# Substitutions in a minibinder against a Bacillaceae anti-sigma factor antagonist

The target is an anti-sigma factor antagonist from Bacillaceae.

Target sequence: MSLTIDMLKEGSQMTLYVKGVLDISTTKILDQTLEEIGNIDQLVVDLEGLEFIDSTGVGSIINAIRLSEKQKCKLKLQGMNPMIHDIFDTLGVYYILETVQKEIV

Starting binder sequence: RSKEEILEKAKEIMEKLEELEDGSDDPKAKRLLKIFIDFITDFVRDAEKSPDDGGVDEVDKIILKAMLRRNEKFLDKKDYEELKELVEKLISAN

The two are predicted to dock like this:
């Protein structure tokens, strides 16, 4: 199982196209990519190509939320298929994202 | 030493979460607990690398509270209140 991340920078926006499997064996790839993106105003994480995610992978998405808010970078998640959407809803990803963005003005 | 106190309290949370995750037979509860454990592990790692930043920042406080809240319905009341008390001690460490 592998993960690839394609990066597209457009001005002060960075889009990460995450493809493949996000699990314990691949989360380091996403975490390292997040460390490399530098100063940007908006980070879009596009998950249309995401085929599978486990709880460790969800943890890496939460780490992305954590890091973006600490750097005052607005995070957007998009492209979730119905399975990924249900996982994010069940495991609290949307709750965390909305809460940090709402309470940090 | 605020950093040492923060690390000690975070490790107490991590140990409690590992105990709860190991003892749970509910797959949803185990998944939520693993996510919380991963967050605390990353928190500890980052805090150990930080020279001294004066406590738990606001983003981390919000995420800790959110994760605690997400676990409330999947833990018995005693375990939830113990975990809540540990989280509140960490948040208040500075």
């Amino acid at each position: 199982m592998s993960l690839t991340i394609d990066m597209l920078k457009e001005g002060s926006q960075m889009t990460l196209y995450v493809k493949g499997v996000l699990d314990i064996s691949t989360t380091k790839i996403l975490d390292q990519t997040l460390e490399e993106i530098g100063n940007i105003d908006q980070l879009v994480v596009d998950l249309e190509g995401l085929e599978f995610i486990d709880s460790t992978g969800v943890g890496s998405i939460i780490n992305a939320i954590r890091l973006s808010e600490k750097q005052k970078c607005k995070l957007k998640l998009q492209g979730m298929n119905p399975m990924i959407h249900d996982i994010f809803d069940t495991l609290g990803v949307y709750y965390i994202l909305e809460t940090v963005q709402k309470e940090i003005v | 030493r605020s950093k040492e106190e923060i690390l000690e309290k975070a490790k107490e949370i991590m140990e409690k979460l590992e105990e709860l995750e190991d003892g749970s037979d509910d797959p949803k509860a185990k998944r939520l607990l693993k996510i919380f454990i991963d967050f605390i592990t990353d928190f500890v790692r980052d805090a150990e690398k930080s020279p001294d930043d004066g406590g738990v920042d606001e983003v981390d406080k919000i995420i800790l509270k959110a994760m605690l809240r997400r676990n409330e319905k999947f833990l018995d009341k005693k375990d939830y209140e113990e975990l809540k008390e540990l989280v509140e001690k960490l948040i208040s460490a500075n």

All structures and binding effects here are computed rather than measured, and may be mistaken.

## Arg70Gln

Binder Arg70, in helix 3, hydrogen-bonds to the backbone of target Thr90 and lies against Gly92 and Tyr95. Substituting glutamine is expected to enhance affinity, and this variant becomes the running best. Gln70 keeps the Tyr95 contact and bonds to the Gly92 backbone instead. A shorter, neutral side chain may fit this site more comfortably.

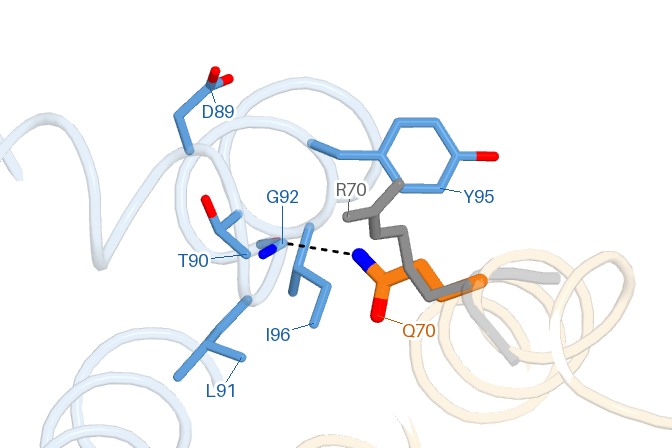
Arg70Gln near target Thr90, Gly92 and Tyr95, with the old side chain gray, the new one orange and target residues blue. Dashes in these pictures mark polar contacts in a single prediction; the description keeps to bonds found in a majority of the models.

## Met67Tyr

Met67, in binder helix 3, touches target Ile62 and Ile96. With tyrosine here, the modelled interface deteriorates sharply, and the variant is discarded. Tyr67 retains only Ile62, and other losses include the salt bridge from binder Asp60 to target Lys70. The rigid ring probably fits poorly between these aliphatic residues.

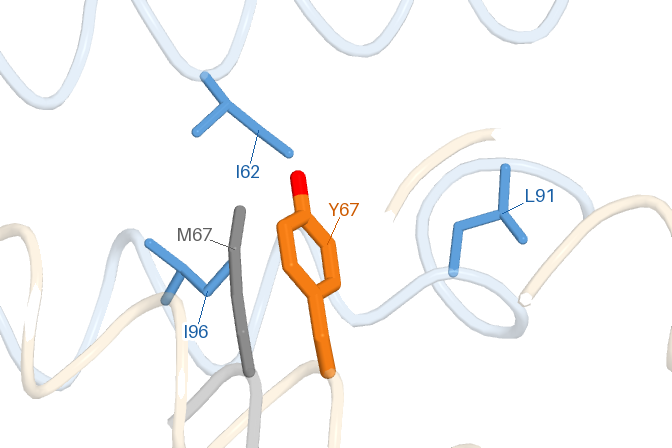
Met67Tyr with target Ile62, Leu91 and Ile96.

## Gly23Lys

Gly23, in binder helix 1, has no lasting contact with the target. Lysine leaves predicted affinity essentially unchanged and is not adopted. It too stays clear of the interface, which likely explains the result.

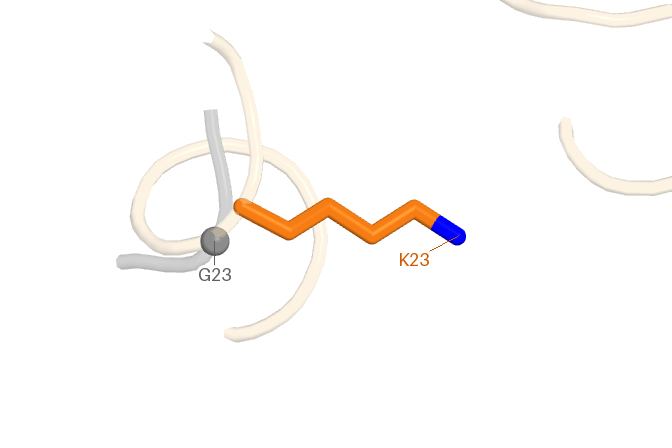
Gly23Lys, with no target residue near enough to draw.

## Glu58Tyr

Glu58, in binder helix 3, only grazes target Ile104. Tyrosine is expected to reduce affinity greatly, so glutamate stays. Tyr58 rests against target Glu103 and hydrogen-bonds to it, but binder Ile62, Ile63 and Met67 lose target Ile104, Val100 and Ile96, respectively. Although other contacts form, accommodating the ring seems to disturb the helix's hydrophobic packing.

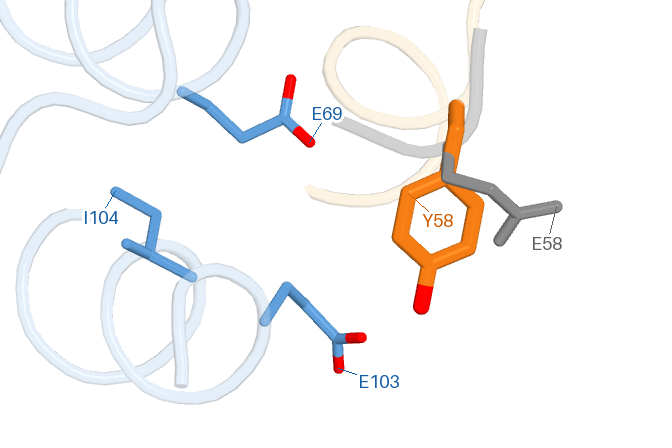
Glu58Tyr with target Glu69, Glu103 and Ile104.

## Arg31Ala

Arg31, in binder helix 2, lies against target Leu91. The modelled interface improves with alanine, and this variant becomes the running best. Ala31 still touches Leu91, so the contacts alone do not explain the gain. Possibly a methyl group serves this nonpolar surface without the cost of confining a long, charged side chain.

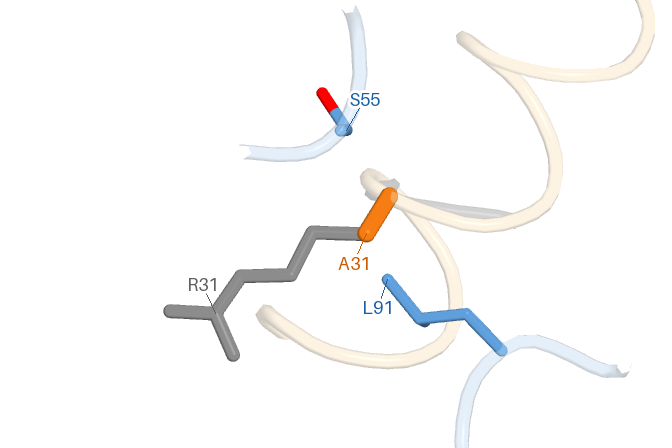
Arg31Ala with target Ser55 and Leu91.

## Ile35Phe

Ile35, in binder helix 2, sits against target Ser55, Val58 and Leu91. Phenylalanine is expected to reduce affinity and is not kept. The ring exchanges Ser55 for target Ile62, while binder Phe39 and Asp46 both lose target Arg66. Its bulk may shift the helix enough to break these interactions.

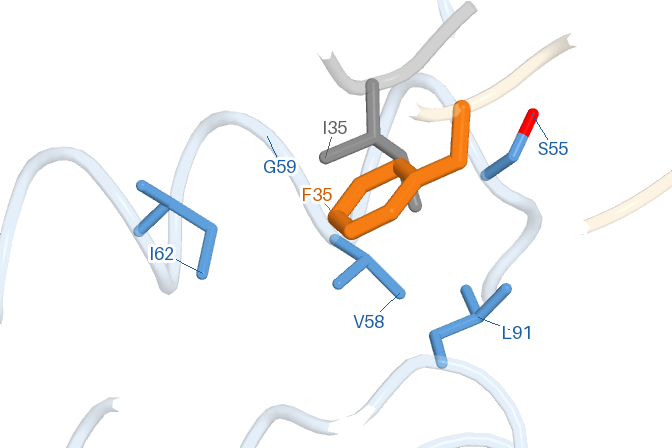
Ile35Phe with target Ser55, Val58, Ile62 and Leu91.

## Lys28Ser

Lys28, in binder helix 2, leans on target Thr90. Serine makes no appreciable difference to the modelled interface, and the running best stands. Ser28 only brushes Thr90 and Leu91, suggesting that the lysine's contact contributes little.

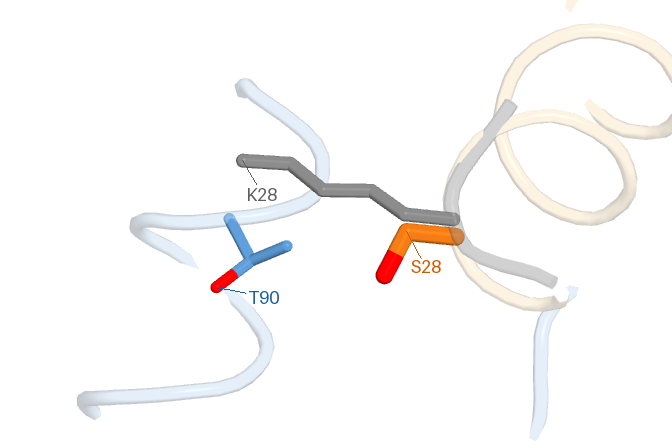
Lys28Ser with target Thr90.

## Arg69His

In the running best, Arg69 of binder helix 3 makes only marginal contact with target Tyr95. Predicted affinity holds level with histidine, which is not carried forward. His69 settles against Tyr95, and binder Gln70 reaches target Ile96, but these additions apparently count for little.

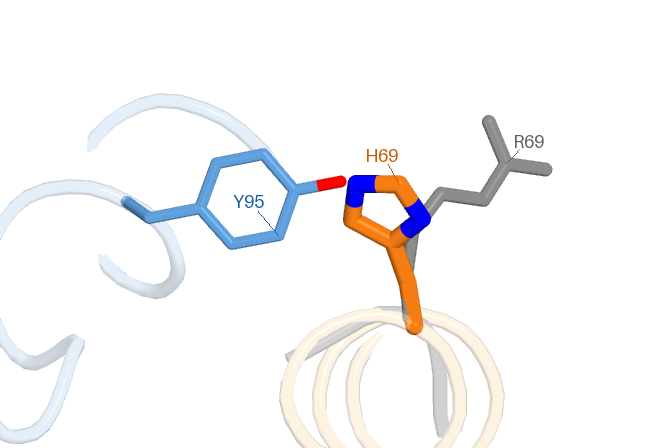
Arg69His with target Tyr95.

## Ile35Gln

This variant places glutamine at binder position 35, where isoleucine meets target Ser55, Val58 and Leu91. The modelled interface deteriorates severely, so isoleucine remains. Gln35 touches target Ile62 and hydrogen-bonds to the Leu91 backbone, but gives up the original packing, and binder Ile63 loses target Val100. The bond probably cannot repay the burial of a polar amide in a largely hydrophobic patch.

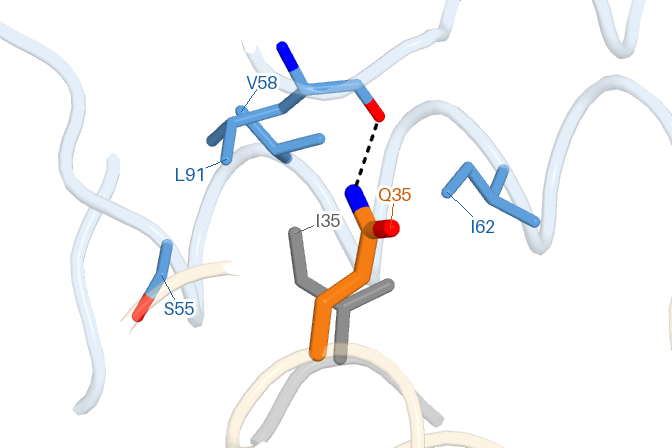
Ile35Gln with target Ser55, Val58, Ile62 and Leu91.

## Gln70Gly

Binder Gln70 rests on target Tyr95 in the running best, where its bond to Gly92 is no longer seen. Glycine is expected to reduce affinity markedly and is rejected. Gly70 makes no persistent target contact. Removing the side chain gives up Tyr95, and glycine's flexibility may also destabilize helix 3.

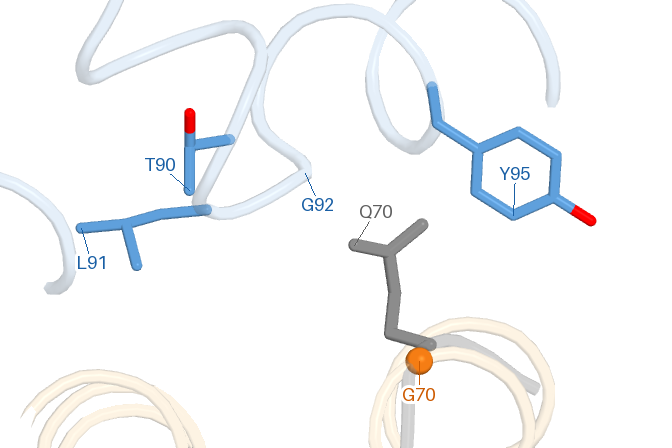
Gln70Gly with target Thr90, Gly92 and Tyr95.

## Asp42Tyr

Asp42, in binder helix 2, has no stable contact with the target. Tyrosine here is expected to enhance affinity, giving a new running best. Tyr42 lies against target Asp31, Ser60 and Asn63 and hydrogen-bonds to Asp31. The ring likely covers surface that aspartate cannot reach, while its hydroxyl suits the polar surroundings.

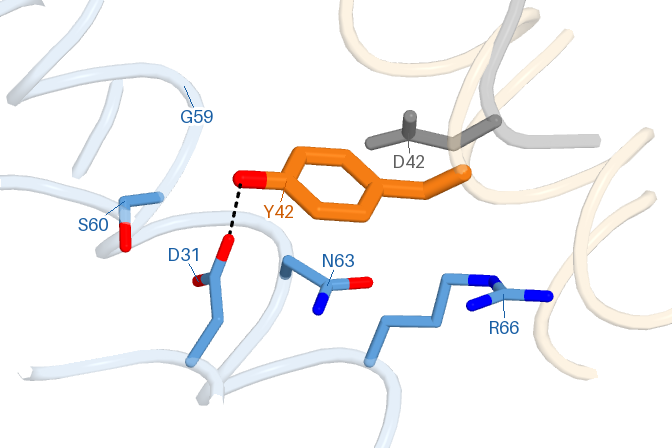
Asp42Tyr with target Asp31, Ser60 and Asn63.

## Ile35Val

Valine replaces binder Ile35, the partner of target Ser55, Val58 and Leu91. The modelled interface is about as good as before, and the running best is unchanged. Val35 preserves these contacts, although binder Gln70 loses target Tyr95. Together with the phenylalanine and glutamine variants, this suggests that the site prefers a compact, branched aliphatic residue.

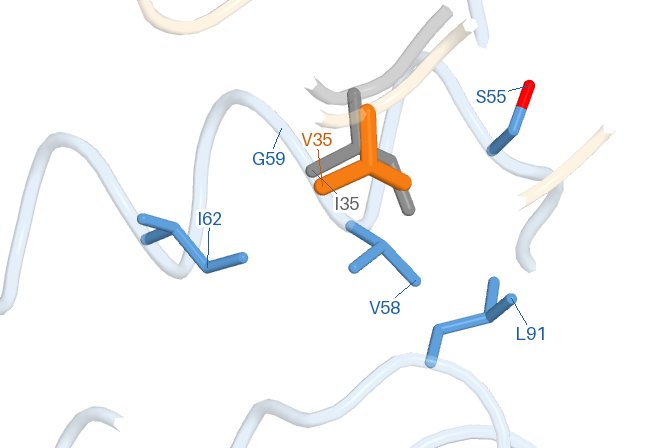
Ile35Val with target Ser55, Val58 and Leu91.

## Met67Leu

Leucine replaces binder Met67, which contacts target Ile62 and Ile96. No real change in affinity is expected, and methionine is retained. Leu67 loses Ile62 but holds Ile96, which binder Ile63 now also touches. Since tyrosine keeps the opposite partner and fares much worse, an aliphatic fit against Ile96 may be what matters.

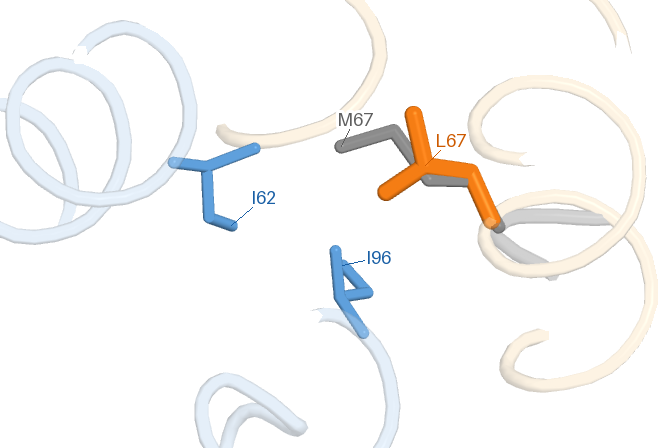
Met67Leu with target Ile62 and Ile96.

## Asp38Val

Asp38, in binder helix 2, skims target Ser55, Thr56 and Gly59. With valine the modelled interface neither improves nor deteriorates, so aspartate stays. Val38 sits against Gly59, while binder Lys34 and Ile63 gain target Ser55 and Ile96, respectively. These contacts seem too light to matter.

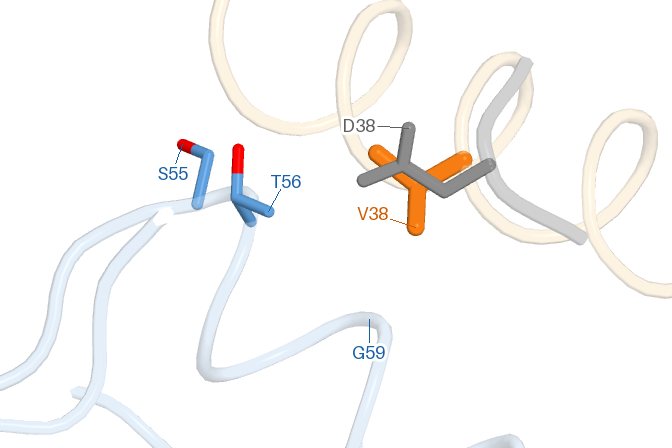
Asp38Val with target Ser55, Thr56 and Gly59.

## Glu85Ala

Glu85, in binder helix 4, does not engage the target. Alanine leaves expected affinity much the same and is not taken up. Ala85 also makes no lasting contact, so the position is probably too remote to contribute.

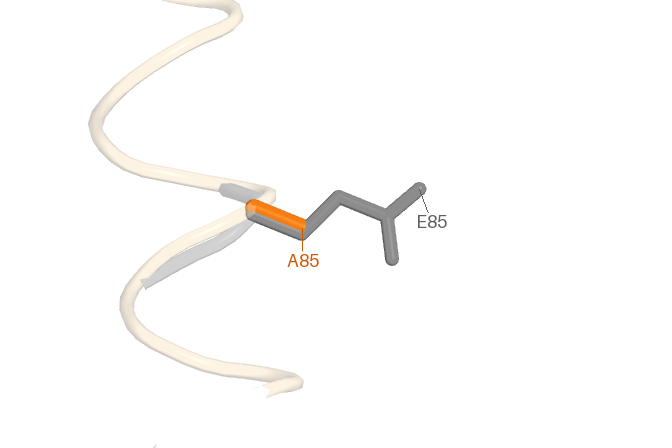
Glu85Ala, with no target residue within drawing range.

## Phe43Asn

Phe43, in binder helix 2, has only a glancing contact with target Arg66. The modelled interface deteriorates with asparagine, and the variant is dropped. Asn43 meets Arg66 and hydrogen-bonds to it, but neighboring binder Tyr42 loses target Asp31, hydrogen bond included, and Ser60. The phenylalanine may therefore act indirectly, supporting the helix that positions Tyr42.

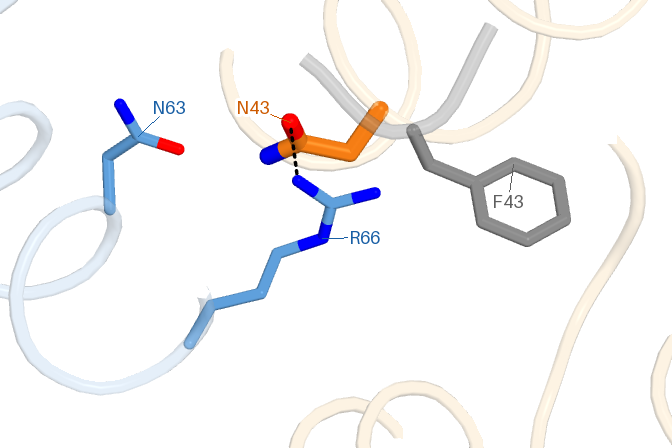
Phe43Asn with target Asn63 and Arg66.

## The resulting design

The best design overall carries Arg70Gln, Arg31Ala and Asp42Tyr. Its interface is modelled with confidence, and its predicted binding is much better than that of the starting design.

Final binder sequence: RSKEEILEKAKEIMEKLEELEDGSDDPKAKALLKIFIDFITYFVRDAEKSPDDGGVDEVDKIILKAMLRQNEKFLDKKDYEELKELVEKLISAN

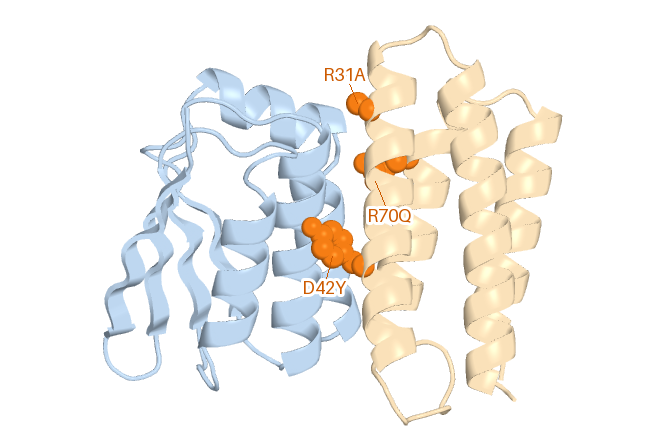
The final complex, with the target pale blue, the binder pale orange and side chains that differ from the start as orange spheres.

## What this target asks of a binder

The predictions favor aliphatic side chains of moderate size at the hydrophobic center: isoleucine or valine at binder position 35, against target Val58 and Leu91, and methionine or leucine at binder position 67, against target Ile96. Binder Ile62 and Ile63 extend this packing to target Val100 and Ile104, while binder Asp46 and Asp60 form salt bridges with target Arg66, and Asp60 also with Lys70. These supporting positions are not themselves varied, so their importance is inferred from contacts.

Around that center, the models prefer alanine to arginine at binder position 31, beside target Leu91, and glutamine at binder position 70, beside target Tyr95. They also favor tyrosine at binder position 42, reaching target Asp31, Ser60 and Asn63, with binder Phe43 retained next to it. Binder positions 23, 28, 38, 69 and 85 tolerate the substitutions tried.

On the binder, the predictions argue against phenylalanine or glutamine at 35, tyrosine at 58 or 67, asparagine at 43 and glycine at 70. More generally, they favor a new hydrogen bond when it adds to the existing packing, as with Tyr42, but not when it comes at that packing's expense, as with Gln35, Asn43 and Tyr58.